The target is the Holliday junction nuclease RuvC from Bacillales, an enzyme that cuts four-way DNA junctions, and the binder is a nanobody of 123 residues. All structures and outcomes described here are a model's predictions and have not been checked by experiment.

Target sequence: MPRYVGIDPSTKTGFVVLDEDGEVWEARELEGLGENPERMHYLICQVGELIQPGDRVAIEGFGFASQRGFELGGIGWGIRLNLYARDIRYTEIAPSQLKKFTGAGGTAAKEVVAVETYKRWGFQHKSNNVTDAFVLAQIVRAMHEPVKLIKVQQEVIQKLRG

Starting nanobody sequence: QVQLQESGGGLVQAGGSLRVSCAASGRISYFAAIAWFRQAPGKEREFLAAMFITGRTEYGDSVRGRFTISRDYAKNSVDLQLDGLRPEDTAVYYCAAQFMYSNSLGEGAFDYWGQGTQVTVSS

The two are predicted to dock like this:
């Protein structure tokens, strides 16, 4: 079974796995344990353990503000470096691309993104990080499966392909 | 240098049981995985069992159903319960730790090693 994995790095990291048909197999919010640096290491190792070789992975790219947050930057790079060391490729997806793929505007508020995600896929979750991870997984799935896309989604996929 | 210490080895009769323990100089929650290996004279080092940071376990085929790995945060140890011991289980038993999660459970995927504890099973 192909696995399409979406990761929204955060102190409460969103993690979603979809199959080739877009059915949700995992949708969870992951946290660290204890205090830093142990807390960050625990979180990064959890994410790494849940990702399998051969997974098609999408990770939300750093936003402007998130690069100024040392903890978020550390979590984000820790996950990426673990995948890099394991030869697991991943797709970077800008926050605006994530938002556009839902059908919302590229600067849309989180509440609009959640509403559009529900309208489009019937998916909802109490965690915005899990909702974002779900959309990321849908994007990477759309890069590899024959998914019917609206025009704005096609534009997002075309730009990610190069 | 390795900062893992095995204990609990010794001499035991065939069919007997033994518990080996691995203590780490730092918290065991610092490692993505802690595993047990063994090496008999003239043989390659053999994977026995692993305990991952999430609590997931893996076992080598030769010991599945006879050996049980467990983790105790209060004692800061990862233990291997050795049941139904046979003379061919005679070996040096090693604790190993993997700092960052890897795709592999081969010995090369482990960053830290203990000095080992001898387990001898008499007939």
């Amino acid at each position: 079974m192909p696995r399409y994995v979406g990761i929204d790095p955060s102190t409460k990291t969103g993690f979603v796995v979809l199959d080739e048909d877009g059915e949700v197999w995992e949708a969870r919010e992951l946290e660290g344990l204890g205090e830093n640096p142990e807390r960050m290491h625990y979180l990064i190792c959890q994410v790494g353990e849940l990702i399998q070789p051969g997974d098609r992975v999408a990770i939300e790219g750093f936003g402007f503000a998130s690069q100024r947050g040392f903890e978020l930057g550390g979590i984000g790079w820790g996950i990426r470096l673990n995948l890099y060391a394991r030869d697991i490729r991943y797709t970077e997806i800008a926050p605006s691309q994530l938002k556009k793929f839902t059908g919302a505007g590229g600067t849309a508020a989180k509440e609009v993104v959640a509403v559009e995600t529900y309208k489009r896929w019937g998916f909802q979750h109490k965690s915005n990080n899990v909702t974002d991870a779900f959309v990321l997984a849908q994007i990477v799935r759309a890069m590899h499966e024959p998914v019917k896309l609206i025009k704005v989604q096609q534009e997002v996929i075309q730009k990610l392909r190069g | 240098q390795v900062q893992l210490q095995e204990s609990g080895g010794g001499l035991v009769q065939a069919g007997g049981s033994l518990r080996v323990s691995c203590a780490a100089s730092g918290r065991i929650s610092y490692f993505a995985a802690i595993a047990w290996f063994r090496q008999a004279p003239g043989k390659e080092r053999e994977f026995l069992a692993a305990m991952f940071i999430t609590g997931r376990t893996e076992y080598g085929d030769s010991v599945r159903g006879r050996f049980t790995i467990s983790r105790d945060y209060a004692k800061n140890s990862v233990d291997l319960q050795l049941d139904g011991l046979r003379p061919e289980d005679t070996a040096v038993y090693y604790c190993a730790a993997q700092f960052m999660y890897s795709n592999s459970l081969g010995e090369g995927a482990f960053d830290y090693w203990g000095q080992g504890t001898q387990v001898t099973v008499s007939s």

Residues are numbered sequentially along each chain, so nanobody positions do not follow a standard antibody scheme.

The starting design lays its three CDR loops against a mostly helical patch of the target. In CDR1, Arg27 forms a salt bridge with target Glu38. Tyr30 rests on that glutamate and hydrogen-bonds through its backbone to target His41, while Ala32 sits against target Cys45. In CDR2, Ile53 lies on target Tyr42 and Cys45. Phe52, Thr54 and Arg56 gather around target Glu49, contributing packing, a hydrogen bond and a salt bridge respectively.

In CDR3, Phe99 lies against target His41 and forms a backbone hydrogen bond with it. Tyr101 covers target Gly48, Glu49 and Arg86, with a backbone hydrogen bond to target Asn82, and Asn103 meets target Pro53 and Arg86. This design is the initial running best, and each variant is built on the running best and compared with it.

## Variant 1: positions 52 and 103

With leucine in place of Phe52 and lysine in place of Asn103, predicted affinity decreases. In the starting design, Phe52 packs against target Glu49, and Asn103 lies against target Pro53 and Arg86, hydrogen-bonding to the arginine, including its backbone. The model cannot place the variant reliably, so its contacts are unknown.

Leucine gives up a flat aromatic face, and lysine brings a positive charge toward a positively charged arginine. Either could be costly, but their effects cannot be separated here. Neither is kept.

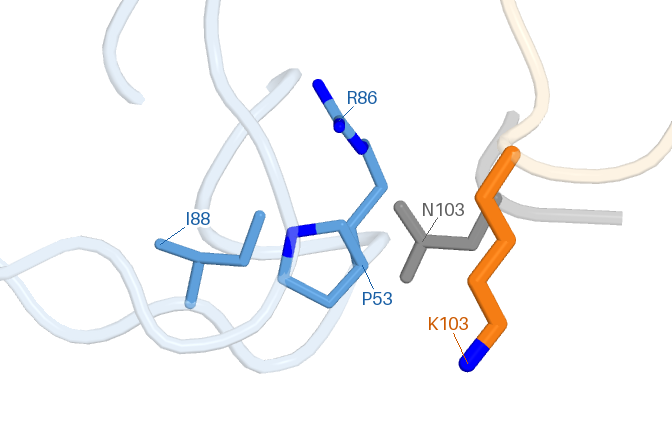
Lysine in place of Asn103 beside target Pro53, Arg86 and Ile88, with the old side chain in gray, the new one in orange and target residues in blue. In every panel, a dashed line is a polar contact in that particular model; a bond that most other predictions lack is treated as absent in the text.

## Variant 2: position 53

Tyrosine in place of Ile53 is predicted to be deleterious. The isoleucine offers a compact, nonpolar surface to target Tyr42 and Cys45, and with tyrosine no dependable binding arrangement emerges. A long, rigid ring may be hard to fit so close to the target helix. Ile53 stays.

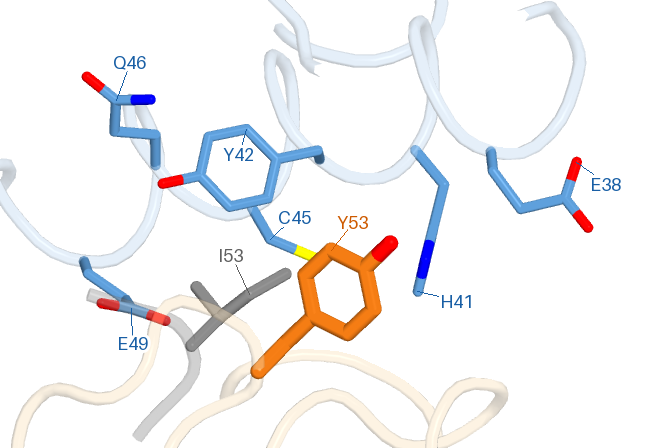
Tyrosine in place of Ile53, with target Glu38, His41, Tyr42, Cys45, Gln46 and Glu49.

## Variant 3: position 102

Glycine in place of Ser102 leaves predicted binding about the same. The serine only grazes target Arg86, and so does the glycine. The hydroxyl apparently contributes little, and the extra backbone freedom of glycine brings no evident benefit. The starting design remains the running best.

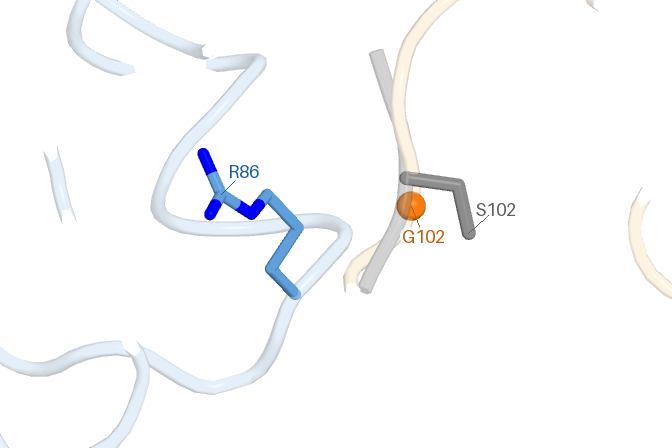
Glycine in place of Ser102, near target Arg86.

## Variant 4: position 52

Predicted binding is weaker with asparagine in place of Phe52. The phenyl ring that lay against target Glu49 is gone, and the model no longer settles on a trustworthy complex. A glutamate has a nonpolar stem below its charged tip, which a ring may cover better than a small amide can. This variant shows that changing position 52 alone can do harm, though it does not say which substitution was responsible in variant 1. Phe52 is retained.

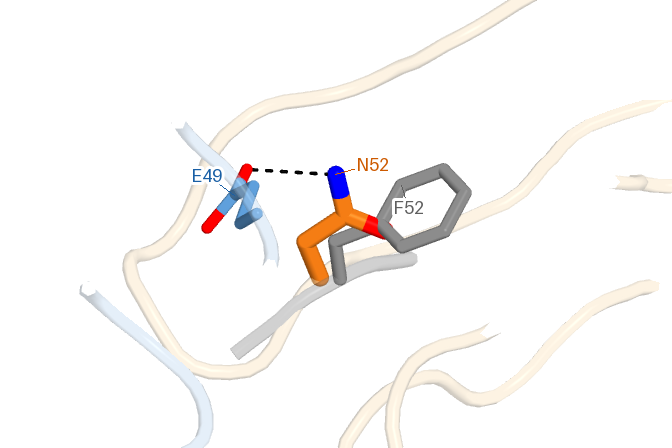
Asparagine in place of Phe52, next to target Glu49.

## Variant 5: positions 34 and 100

Combining threonine in place of Ile34 with tryptophan in place of Met100 gives a large increase in predicted affinity. Position 34 has no stable contact with the target before or after. Met100 only brushes target His41, Ile44, Cys45 and Asn82, whereas Trp100 packs against His41, Ile44 and Cys45. Elsewhere, binder Tyr30 comes to rest on target Tyr42.

The broad indole ring plausibly fills a largely nonpolar patch that the slender methionine leaves loosely covered. However, Thr34 could also help by adjusting the nearby loops, and neither substitution is tested alone, so the gain belongs to the pair. Both are carried forward in the new running best.

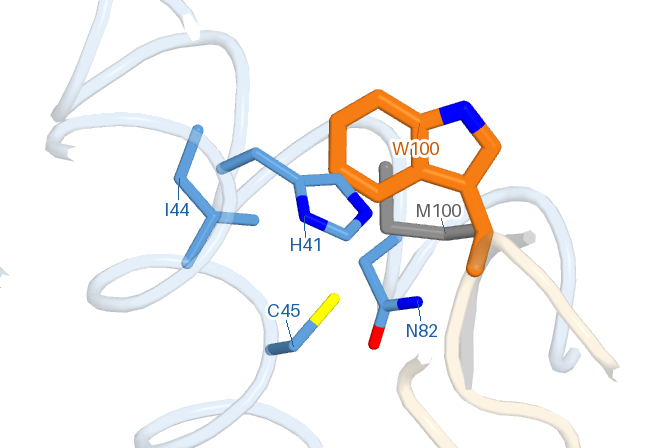
Tryptophan in place of Met100, with target His41, Ile44, Cys45 and Asn82.

## Variant 6: position 53

Leucine in place of Ile53 is predicted to be neutral. In the running best, Ile53 touches target Tyr42, Cys45 and Gln46. Leucine keeps Tyr42 and Cys45, loses Gln46 and adds a backbone hydrogen bond to target Glu49, while binder Tyr30 slips off target Tyr42. The two side chains have the same size and nonpolar character, which may matter more here than where they branch. The running best keeps isoleucine.

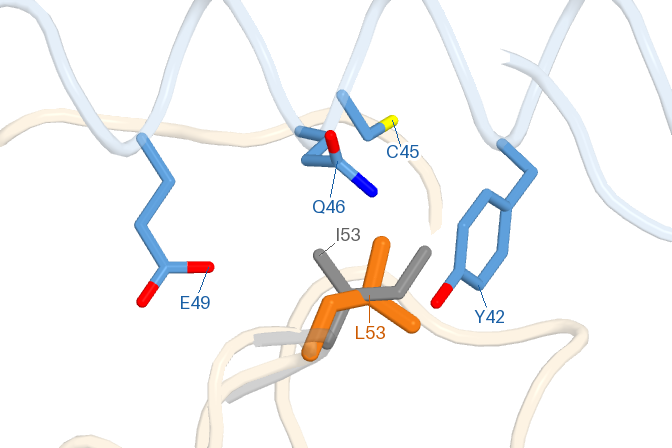
Leucine in place of Ile53, with target Tyr42, Cys45, Gln46 and Glu49.

## Variant 7: position 30

Predicted affinity is essentially unchanged by leucine in place of Tyr30. The tyrosine spreads over target Leu33, Glu38 and Tyr42. Leucine reaches only Glu38 among these, but preserves the backbone hydrogen bond to target His41. The ring's additional reach therefore seems to be worth little, a reminder that a visible contact need not be an important one. The substitution is not adopted.

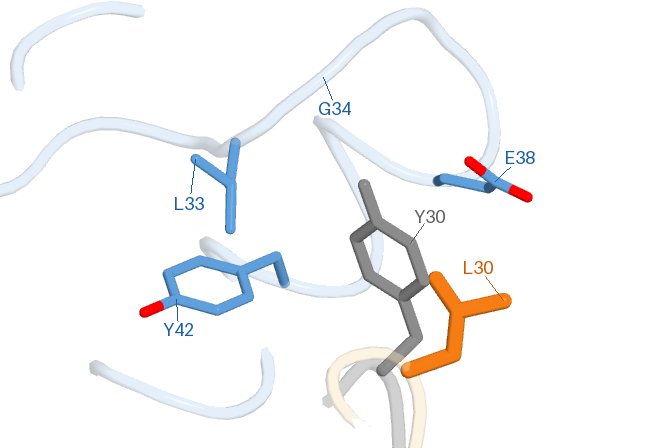
Leucine in place of Tyr30, with target Leu33, Gly34, Glu38 and Tyr42.

## Variant 8: position 52

Asparagine in place of Phe52, now alongside Thr34 and Trp100, is computed to be unfavorable. This time the complex is defined well enough to inspect. Asn52 still lies against target Glu49 and also hydrogen-bonds to it. Binder Ser29 gains a hydrogen bond to target Glu38, and binder Tyr30 loses touch with target Tyr42.

The added hydrogen bonds evidently do not make up for the ring. Polar groups must shed water to pair with each other, so their net reward can be small. The phenylalanine may also support the shape of CDR2, and it stays.

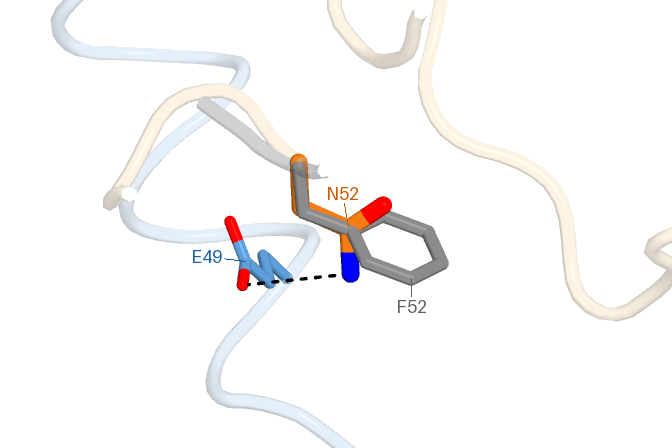
Asparagine in place of Phe52, shown with target Glu49.

## Variant 9: position 53

With tyrosine in place of Ile53 in the current running best, the nanobody is less likely to bind, by the model. Tyr53 keeps the contacts with target Tyr42 and Cys45 and trades Gln46 for His41, which it both packs against and hydrogen-bonds to. Its backbone also bonds to target Glu49, and binder Tyr30 again leaves target Tyr42.

These contacts do not explain the decline, especially as leucine loses the same ones without penalty. Crowding is a possibility, since binder Phe99 and Trp100 already lie against target His41. Ile53 is kept.

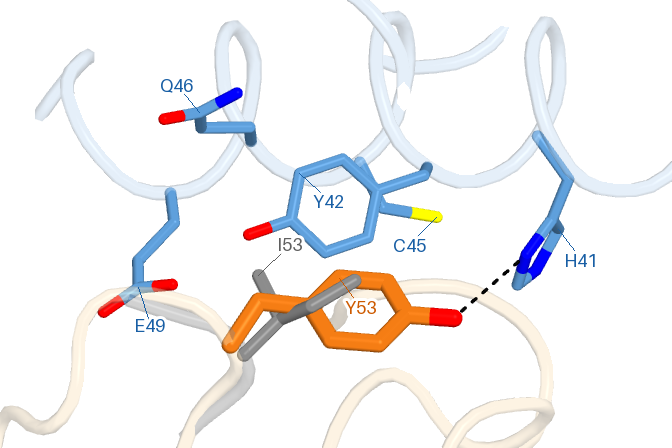
Tyrosine in place of Ile53, with target His41, Tyr42, Cys45, Gln46 and Glu49.

## Variant 10: position 32

Predicted affinity decreases sharply with tyrosine in place of Ala32. The alanine's methyl group sits against target Cys45, which binder Ile53 and Trp100 also contact. The variant has no reliable modelled placement on the target. Most likely there is no room for a ring where the three loops converge. Ala32 remains.

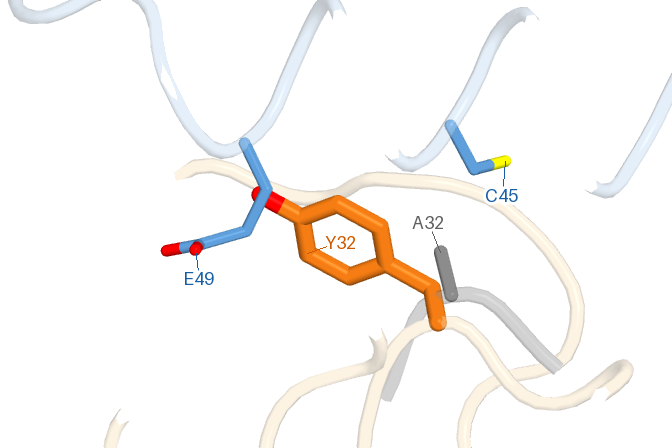
Tyrosine in place of Ala32, with target Cys45 and Glu49.

## Variant 11: position 54

Histidine in place of Thr54 is predicted to be strongly deleterious. The threonine nestles against target Gln46 and Glu49, and hydrogen-bonds to the glutamate through both side chain and backbone. With histidine, the model fails to find a convincing complex. An imidazole can form hydrogen bonds too, but it is bulkier and holds its polar atoms farther out, so it probably cannot reproduce this close fit. The threonine is kept.

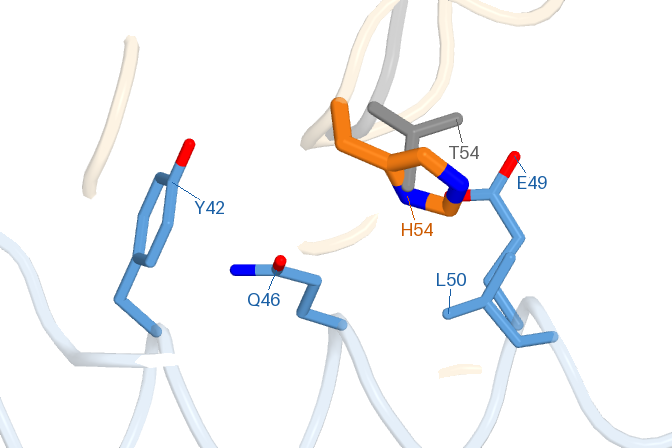
Histidine in place of Thr54, with target Tyr42, Gln46, Glu49 and Leu50.

## Variant 12: position 29

Leucine in place of Ser29 makes predicted binding much weaker. The serine has only a glancing contact with target Tyr42, yet the variant cannot be positioned with any certainty. So slight a contact does not account for a loss this large. Leucine may disturb the conformation of CDR1, or be poorly suited to polar surroundings near target Glu38. It is not carried forward.

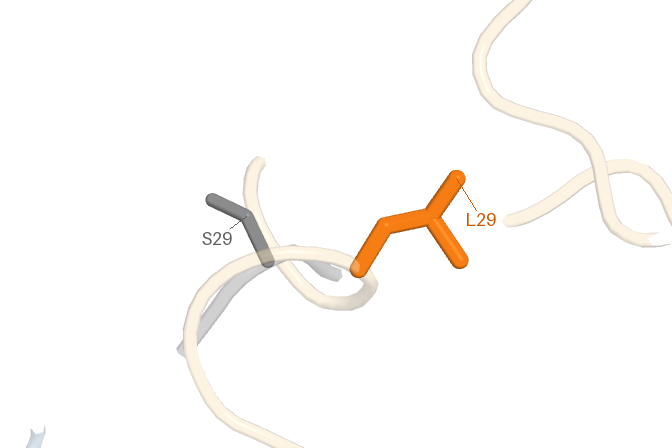
Leucine in place of Ser29, with no target residue near enough to be drawn.

## Variant 13: position 102

The model finds aspartate in place of Ser102 to be neutral. Like the serine, it only skims target Arg86, and no salt bridge forms despite the opposite charges. Binder Tyr30 loses its contact with target Tyr42, at no apparent cost. Together with the glycine result, this suggests that the side chain at 102 is poorly placed to engage the target. The running best is unchanged.

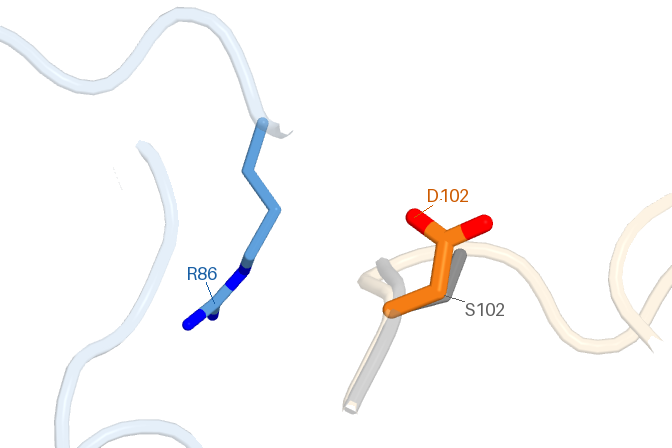
Aspartate in place of Ser102, near target Arg86.

## Variant 14: position 103

Aspartate in place of Asn103 is predicted to be beneficial. The packing against target Pro53 and Arg86 persists, and the asparagine's hydrogen bonds to Arg86 give way to a salt bridge. Binder Thr54 also picks up a contact with target Leu50.

Aspartate is nearly the same shape as asparagine, so it probably adds electrostatic attraction without upsetting the fit. The charge that does nothing at position 102 lands here on a residue already held against the arginine. The loss with lysine in variant 1 is consistent with this, although that variant also changes Phe52. Asp103 joins the running best.

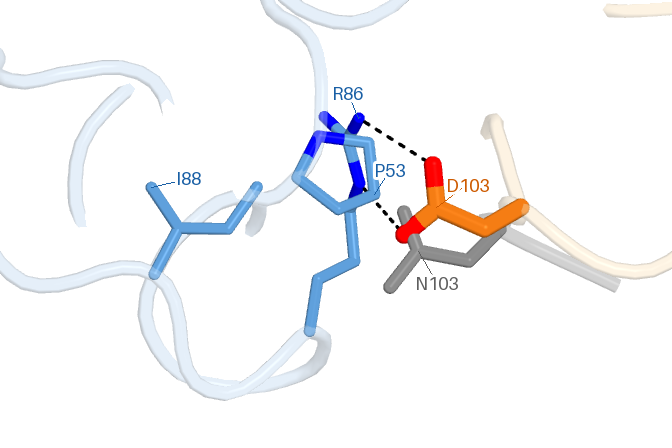
Aspartate in place of Asn103, with target Pro53, Arg86 and Ile88.

## Variant 15: position 29

Predicted affinity increases with asparagine in place of Ser29. The serine sits at the fringe of target Leu33 and Tyr42, whereas Asn29 packs against target Glu38 and hydrogen-bonds to it through side chain and backbone. Leucine is similar in size and fares badly here, so the benefit probably comes from the amide's ability to donate a hydrogen bond, or from the loop shape that asparagine allows. Asn29 is carried forward.

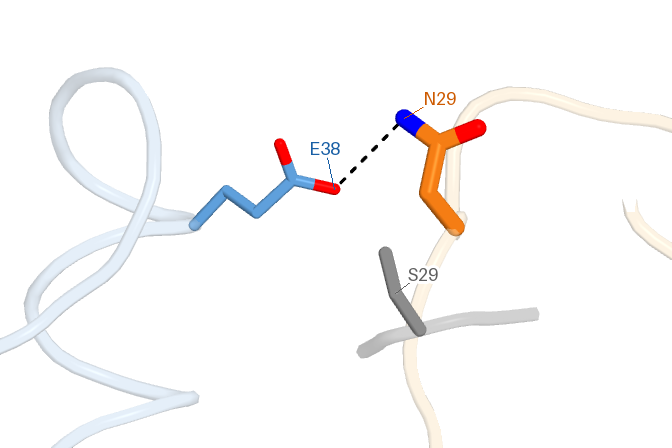
Asparagine in place of Ser29 beside target Glu38, with the previous binder overlaid on the new pose.

## The final design

Variant 15 is the best design overall. It carries Asn29, Thr34, Trp100 and Asp103, its interface is modelled with confidence, and its predicted binding is much stronger than that of the starting design.

Final nanobody sequence: QVQLQESGGGLVQAGGSLRVSCAASGRINYFAATAWFRQAPGKEREFLAAMFITGRTEYGDSVRGRFTISRDYAKNSVDLQLDGLRPEDTAVYYCAAQFWYSDSLGEGAFDYWGQGTQVTVSS

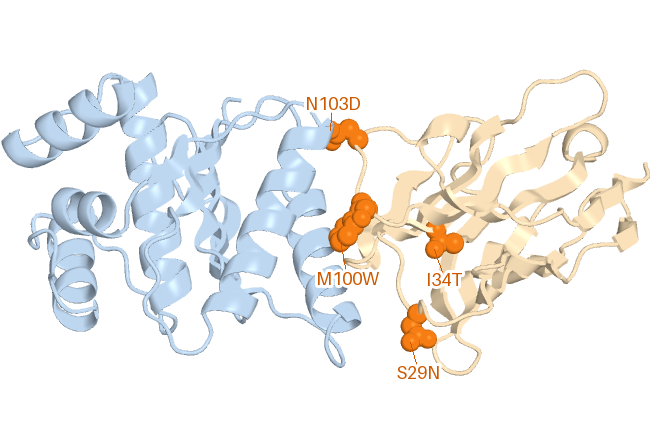
The whole final complex, with the target in pale blue, the binder in pale orange and the side chains that differ from the start as orange spheres.

## What this target wants from a binder

The predictions favor close, nonpolar packing around target Cys45. On the binder, that means a small residue at 32, a medium aliphatic one such as isoleucine or leucine at 53, and tryptophan at 100 over target His41, Ile44 and Cys45, bearing in mind that the tryptophan is only tested together with Thr34. Binder Phe99 and Tyr101 flank it with packing and backbone hydrogen bonds in both the starting and final designs, but are never varied.

Around this center, the model favors a suitable partner for each charged target residue. Target Glu49 is served by the ring of binder Phe52, the compact hydroxyl side chain of Thr54 and the charge of Arg56, the last also untested. Target Arg86 is best met by aspartate at binder position 103, and target Glu38 by asparagine at 29. Binder position 30 tolerates leucine, and 102 tolerates glycine or aspartate.

The predictions argue against bulky rings at binder positions 32, 53 and 54, against trading the ring at 52 for a small polar group, and against leucine at 29. A positive charge at 103, facing target Arg86, is also suspect, though it is never tested alone.